Researcher: This site is largely extended strand, so a binder has to satisfy backbone hydrogen-bonding groups while accommodating a mix of oily and charged side chains. The target is a T9SS type A sorting domain-containing protein from Ignavibacteria.

Target sequence: MLKTVSGNHDLYLRFKGSGSDKLFNLQSLAFIDTTPPTSIQETGSNNIPDKFILEQNYPNPFNPSTVIGYQLSVGGYVQLKVYDILGREVAILVDEFKFPGVYSLTFDACKLSSGIYFYQLKAGSFISTKKMIFLK

Starting minibinder, 91 residues: SLSIEEQLEIIAKATKGVKSITMKPLSDNEVEFKVKIFIEDPNSEEFREELRFLIDNLHYVYMQYQYKKNGGLYPKSVELSMTLEPSDDNQ

A model of the two together, with the target as the first chain:
Amino acid sequence: MLKTVSGNHDLYLRFKGSGSDKLFNLQSLAFIDTTPPTSIQETGSNNIPDKFILEQNYPNPFNPSTVIGYQLSVGGYVQLKVYDILGREVAILVDEFKFPGVYSLTFDACKLSSGIYFYQLKAGSFISTKKMIFLK
Amino acid sequence: SLSIEEQLEIIAKATKGVKSITMKPLSDNEVEFKVKIFIEDPNSEEFREELRFLIDNLHYVYMQYQYKKNGGLYPKSVELSMTLEPSDDNQ
């Protein structure tokens, strides 16, 4: 049931686990719908890109490594940079010409402090920024 | 190594509209997070994206909490339930 009421809310999220495993499996999460404000689903892309996309990093939060994916519909000069909460550049992940395609890379934050970071894809006039949380 | 409280503070600061997040174990295998949040439009794509960001981050905290509690074992599967209530803040 969706309500359009703006304002302050109390949101309760209850996680209940079962079974045991030595491995962390992020796909183990299943939703039990009671009153969801939104749909949650996993999506992947194997298509030849018809638009620019900056993907949310996975895993997130991460420690110390995460994967950042992006898609280029048109070739050109590409920058993918990481910033801290003060807007300081802390890493340059991509700074070169790229052909159209689907890309991913691993970002390793072992030298950084735990906290909130932003990564920005800049490709021609396309600019997209996402946030990620490093928990060391 | 951050405490759970410190991790929740970081997650709250990273998540639009969130004032606080507190954790309450309900049983050996179940945890409730209470999030005080201001929502401008609960039907917007922006809110749906922010909610997914929040869920993923709290799932991680839950998994690490269980790992430590269970001697280095994660839950094999996890169920999430959510309840959203307007706050009665008349102050």

Modeller: Every structure and binding effect here comes from computation, with nothing measured. The binder's second and third strands pair with the target's N8 to S18 stretch, while its two helices reach target P61, K131, I133 and L135.

Researcher: The first trial is T83→I. Is binding tighter, looser or the same?

Modeller: Predicted to be about the same. In the binder's third strand, isoleucine gives up threonine's hydrogen bond to target R14 but keeps the backbone pairing and packing with Y12. The hydroxyl seems dispensable, and the starting design remains the running best.

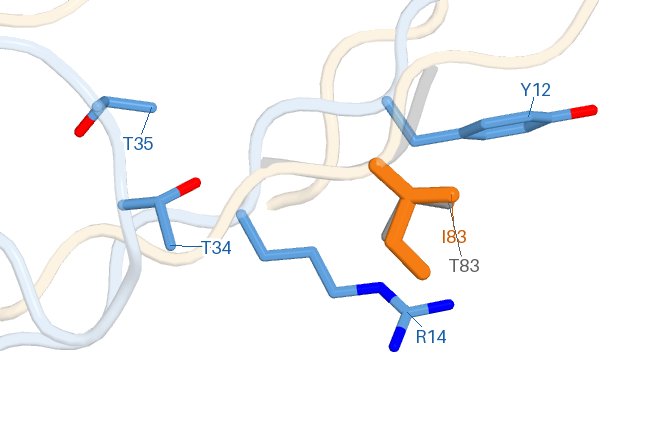
T83→I near target Y12 and R14, with the old side chain gray, the new one orange and target residues blue. Each close-up shows one of several predicted models, with close polar atoms joined by dashes; the text follows the consensus of the predictions, so the two can differ.

Researcher: True or false: H59→K + E79→T + M82→E + E85→S outperforms the running best.

Modeller: False, they tie in the prediction. On the second helix, K59 keeps histidine's contact with target F15 but loses L26 and L29. In the third strand, T79 adds a hydrogen bond to the backbone of target K16, while positions 82 and 85 keep their partners. Gains and losses may cancel.

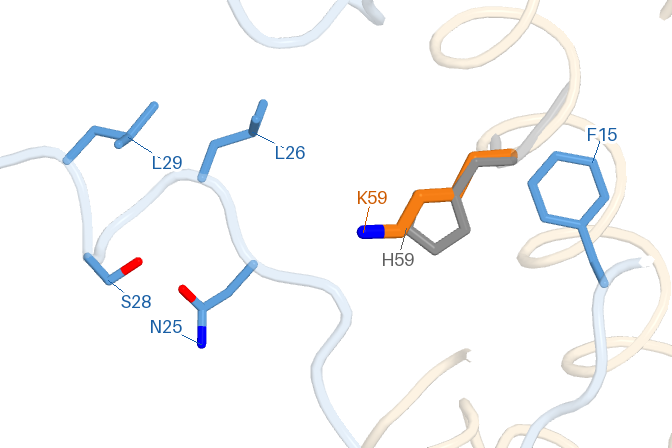
H59→K near target F15, L26 and L29.

Researcher: Does R52→I make a stronger binder or a weaker one?

Modeller: Neither, as modelled. Both side chains at this second-helix position lack a lasting contact with the target, which probably explains why losing the charge matters little.

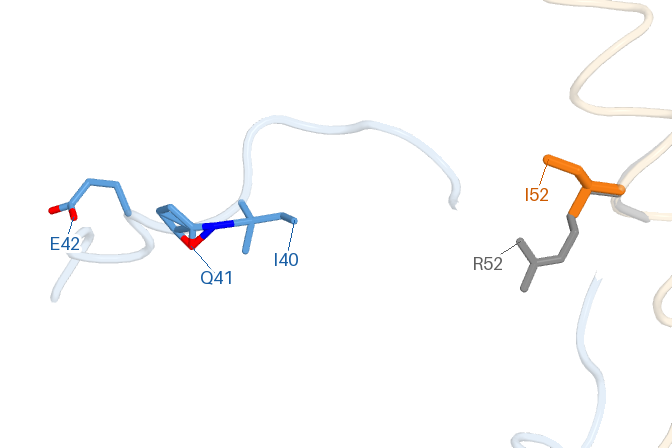
R52→I with target I40, Q41 and E42.

Researcher: Is E85→K harmful or helpful?

Modeller: Roughly neutral in the prediction. Position 85 pairs with target D10 through its backbone, which either residue can do. Lysine might seem suited to an acidic neighbour, but no salt bridge appears.

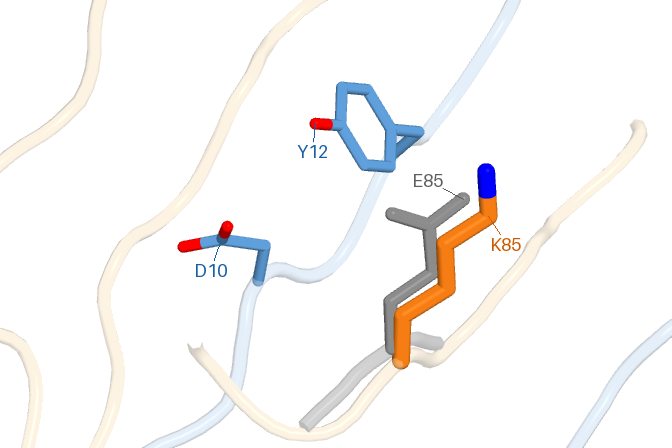
E85→K near target D10 and Y12.

Researcher: Is E30→G favourable for binding?

Modeller: It is predicted to be neutral. Glutamate in the second strand rests against target K16, which glycine only grazes, and binder N29 loses its hydrogen bonds to target G17. New contacts from binder D28 and Y62 may compensate.

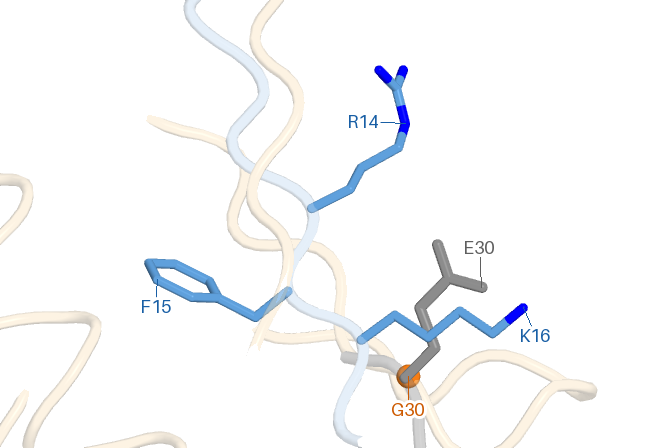
E30→G near target R14, F15 and K16.

Researcher: What is the verdict on N29→D + I55→V + E79→T + S81→E?

Modeller: About the same predicted binding. D29 keeps its backbone pairing with target G17 but loses asparagine's additional hydrogen bond, and the smaller V55 holds target L13 but not F31. T79 again bonds to the target's K16 backbone, while E81 only preserves the pairing with R14. Nothing is carried forward so far.

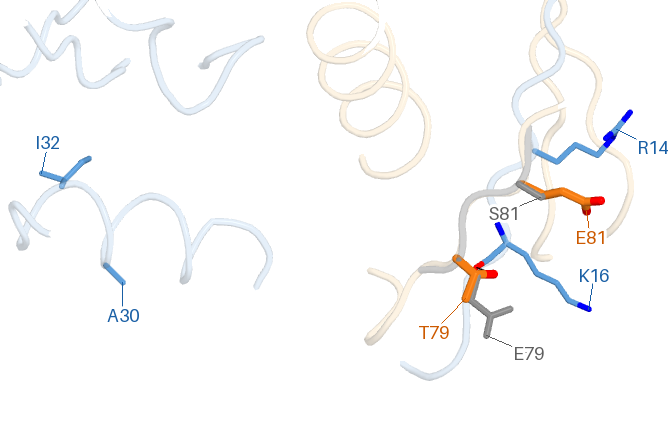
E79→T + S81→E near target R14, K16, A30 and I32.

Researcher: True or false: I10→Y beats the running best.

Modeller: True in the prediction, so it becomes the running best. Isoleucine on the first helix lies against target G115, whereas tyrosine finds no consistent partner. Binder L58 gains contact with target L13, but the contacts don't really explain the improvement.

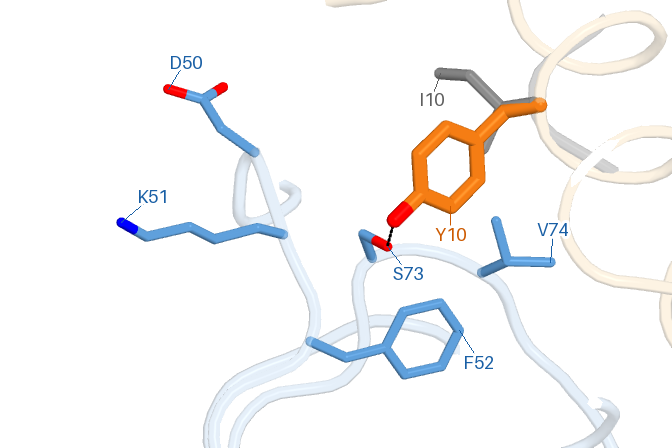
I10→Y with target D50, K51, F52, S73 and V74, the old binder overlaid on the new pose.

Researcher: Is S81→E alone stronger or weaker?

Modeller: Its computed binding is equivalent. The backbone pairing with target R14 persists and serine's contact with target I32 goes. Glutamate forms no salt bridge with the arginine here.

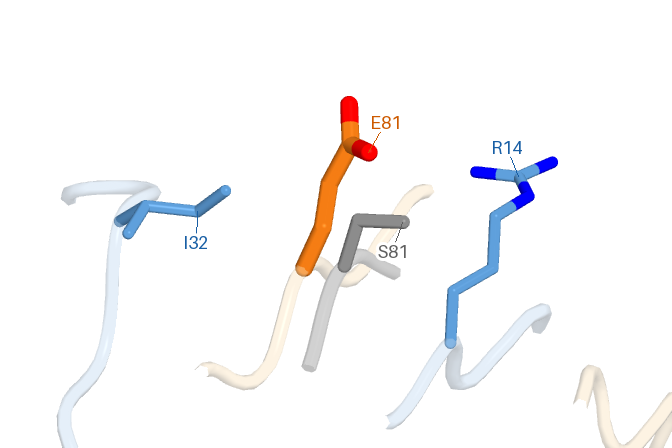
S81→E near target R14 and I32.

Researcher: Does N57→A harm or help the complex?

Modeller: It is predicted to help, and is kept. In the running best, this second-helix asparagine has no stable contact, whereas alanine sits against target P61. A small, nonpolar, helix-friendly residue plausibly fits better against the proline ring. Binder L2 and Y10 also engage target S114, the tyrosine hydrogen-bonding to its backbone.

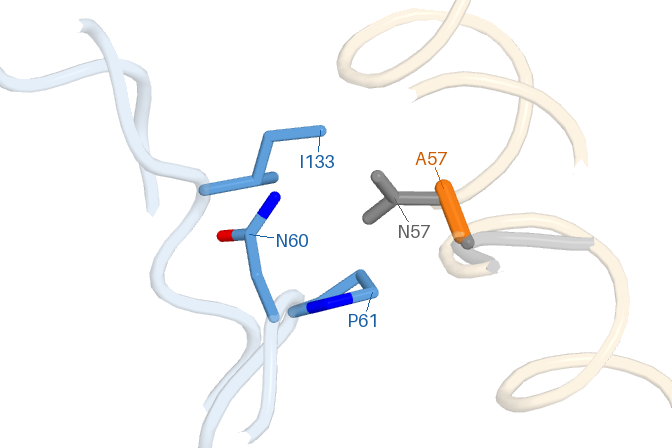
N57→A near target N60, P61 and I133, the old binder overlaid on the new pose.

Researcher: Is S1→Q + I39→T + Y60→H + E79→Y a favourable change?

Modeller: No, it is predicted to be unfavourable and is dropped. Binder T39 loses isoleucine's packing on target H9. H60 gives up tyrosine's contact with target L135, though it bonds to the P61 backbone. Y79 adds contact with target A30, and position 1 stays marginal. Lost nonpolar packing may be the cost, but no single substitution can be blamed.

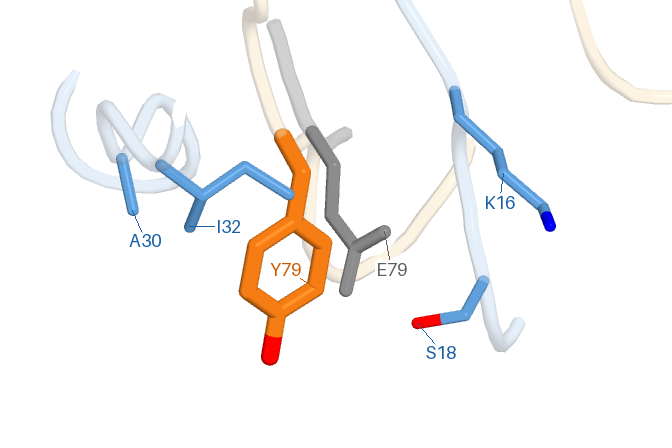
E79→Y near target K16, S18, A30 and I32.

Researcher: Tighter, looser or the same with K34→M?

Modeller: The same, by prediction. Methionine in the second strand lies against target D10 and Y12 just as lysine does, suggesting that the long chain serves without the charge.

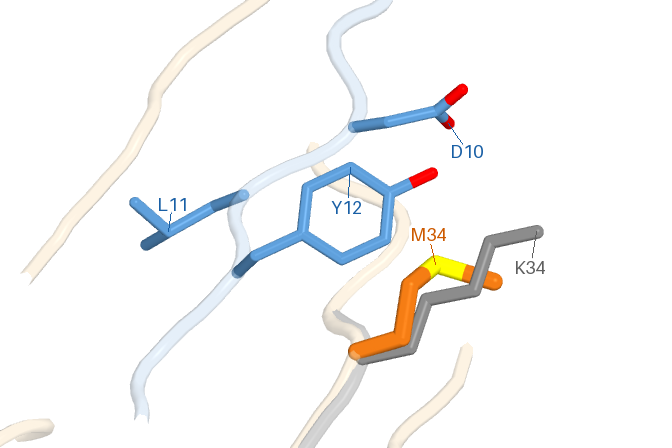
K34→M near target D10, L11 and Y12.

Researcher: True or false: K36→T outperforms the running best.

Modeller: False, a tie is expected. In the same strand, lysine's salt bridge to target D10 becomes a threonine hydrogen bond. Either polar partner seems adequate.

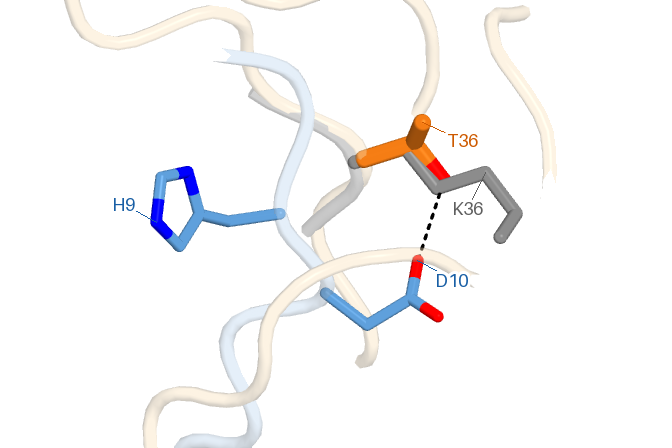
K36→T near target H9 and D10.

Researcher: Which describes L73→E better, stronger or weaker?

Modeller: A stronger predicted binder, and the new running best. This binder loop residue shifts from target S20 and K22 to D21. Glutamate may suit that polar loop better than leucine does, though contact with another acid hardly accounts for the gain.

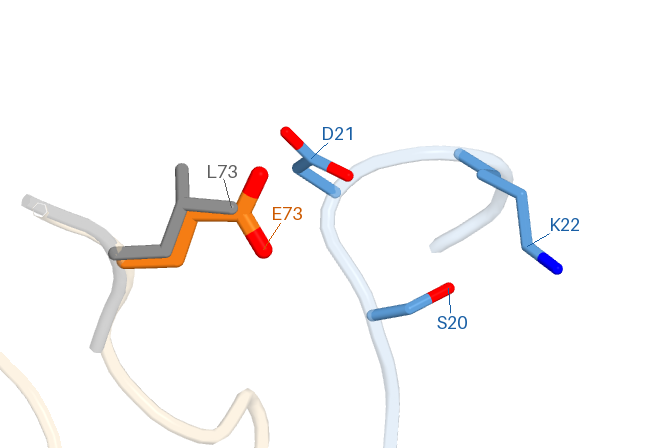
L73→E near target S20, D21 and K22.

Researcher: On this background, is T83→I harmful or helpful?

Modeller: Neither, as computed. Isoleucine keeps the backbone pairing with target Y12 but loses threonine's packing against it, apparently at little cost.

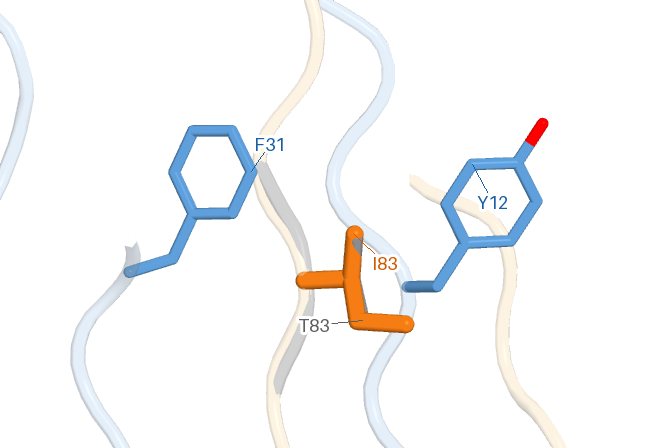
T83→I with target Y12 and F31, the old binder overlaid on the new pose.

Researcher: Does Y10→I + E79→T + L80→S + S81→E favour binding?

Modeller: Yes, the prediction is favourable, and the whole set is kept. The restored I10 loses tyrosine's hydrogen bond but still contacts target S114, G115 and L135. T79 adds its bond to the target's K16 backbone, S80 keeps target F15 while releasing L13, and E81 now forms a salt bridge with target R14. A more polar third strand may suit those basic neighbours. However, T79 and E81 both appear in earlier ties, so the credit belongs to the combination.

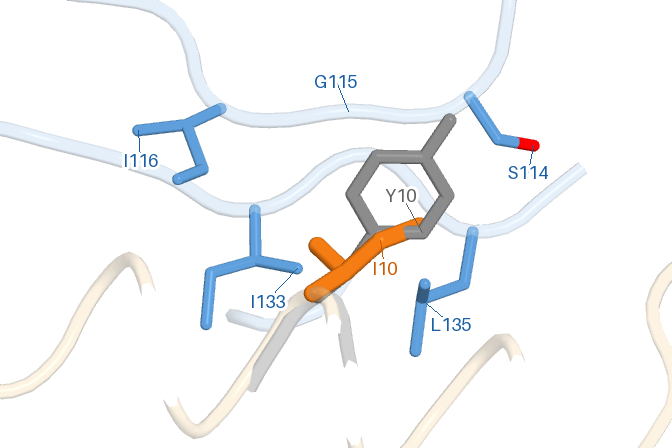
Y10→I near target S114, G115, I116, I133 and L135.

Researcher: What is the verdict on F53→Q?

Modeller: Much looser predicted binding, so phenylalanine stays. From the second helix, its ring lies against target K131 and I133. Glutamine abandons both for a hydrogen bond to target Q56, which seems a poor exchange for covering isoleucine and lysine's hydrocarbon stem.

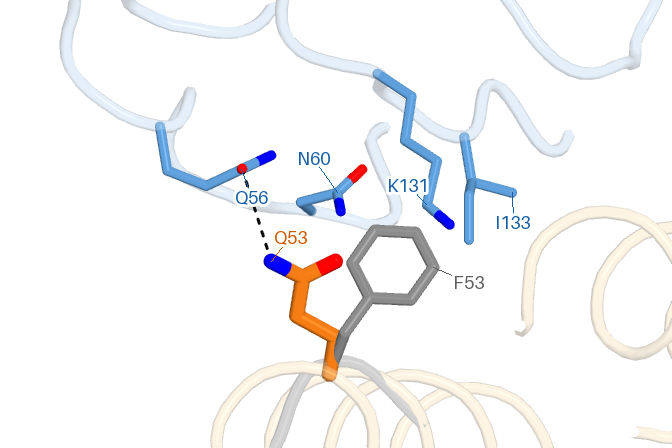
F53→Q near target Q56, N60, K131 and I133.

Researcher: True or false: Q66→M improves on the running best.

Modeller: False, they are modelled as about equal. Neither residue at this second-helix position holds on to the target, so the added hydrophobicity probably has nothing to work with.

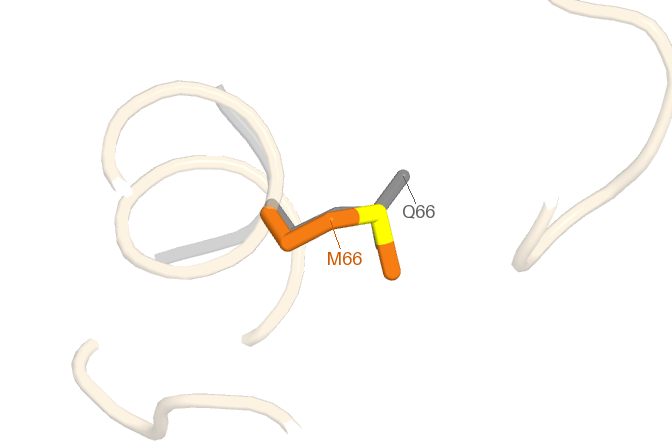
Q66→M, with no target residue near enough to draw.

Researcher: Is Q64→R stronger or weaker?

Modeller: Equivalent in the prediction. Glutamine makes no lasting contact, while arginine reaches from the second helix to touch target L135 and bond to the backbones of L135 and K136. Bonds to a chain end may be too exposed to add much.

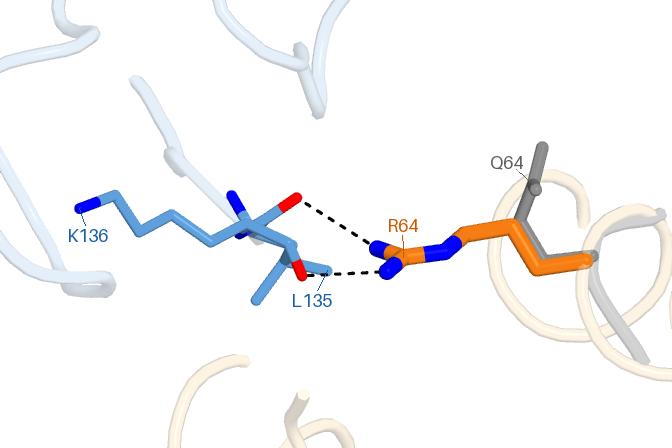
Q64→R near target L135 and K136.

Researcher: With T79, S80 and E81 nearby, is T83→I favourable?

Modeller: Neutral again in the prediction, so threonine stays. The hydrogen bond to target R14 goes, while the backbone pairing with Y12 survives.

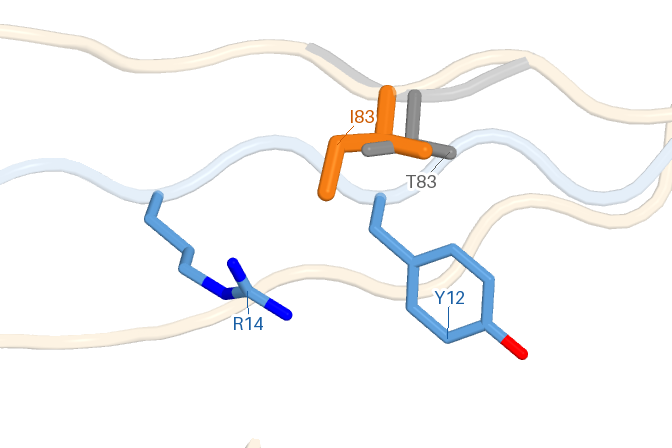
T83→I near target Y12 and R14.

Researcher: Which design is best overall, and what does this target want?

Modeller: The best carries N57→A + L73→E + E79→T + L80→S + S81→E, with position 10 back to isoleucine. It is predicted to bind far better than the start, with a confidently modelled interface.

Final sequence: SLSIEEQLEIIAKATKGVKSITMKPLSDNEVEFKVKIFIEDPNSEEFREELRFLIDALHYVYMQYQYKKNGGEYPKSVTSEMTLEPSDDNQ

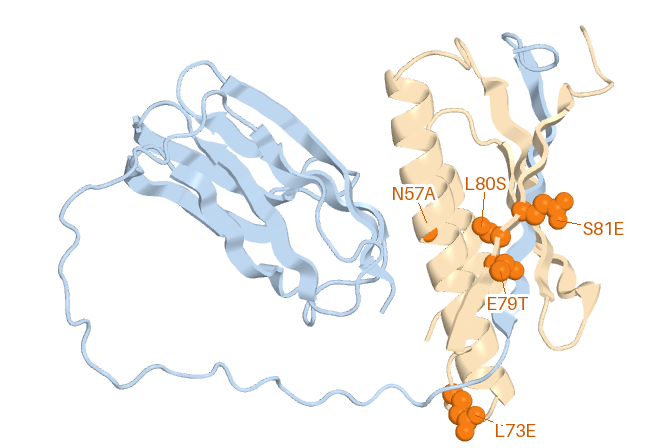
The final complex, with the target pale blue, the binder pale orange and side chains that differ from the start as orange spheres.

Modeller: The predictions favour keeping the backbone pairing of the binder's second and third strands along target N8 to S18. Side chains at binder positions 30, 34, 36, 83 and 85 tolerate the substitutions tried. The clearest preferences are on the second helix: a large nonpolar ring at 53 against target K131 and I133, and a small alanine at 57 against P61.

They also favour glutamate at 73 beside the target's polar loop, and T79, S80 and E81 along target R14 to K16, as a set with I10. Binder I39 and Y60 are worth retaining, though the evidence comes only from a combined trial. Avoid trading the packing at 53 for a polar contact, and expect little from an extra bond at the rim or from hydrophobic residues that never reach the target.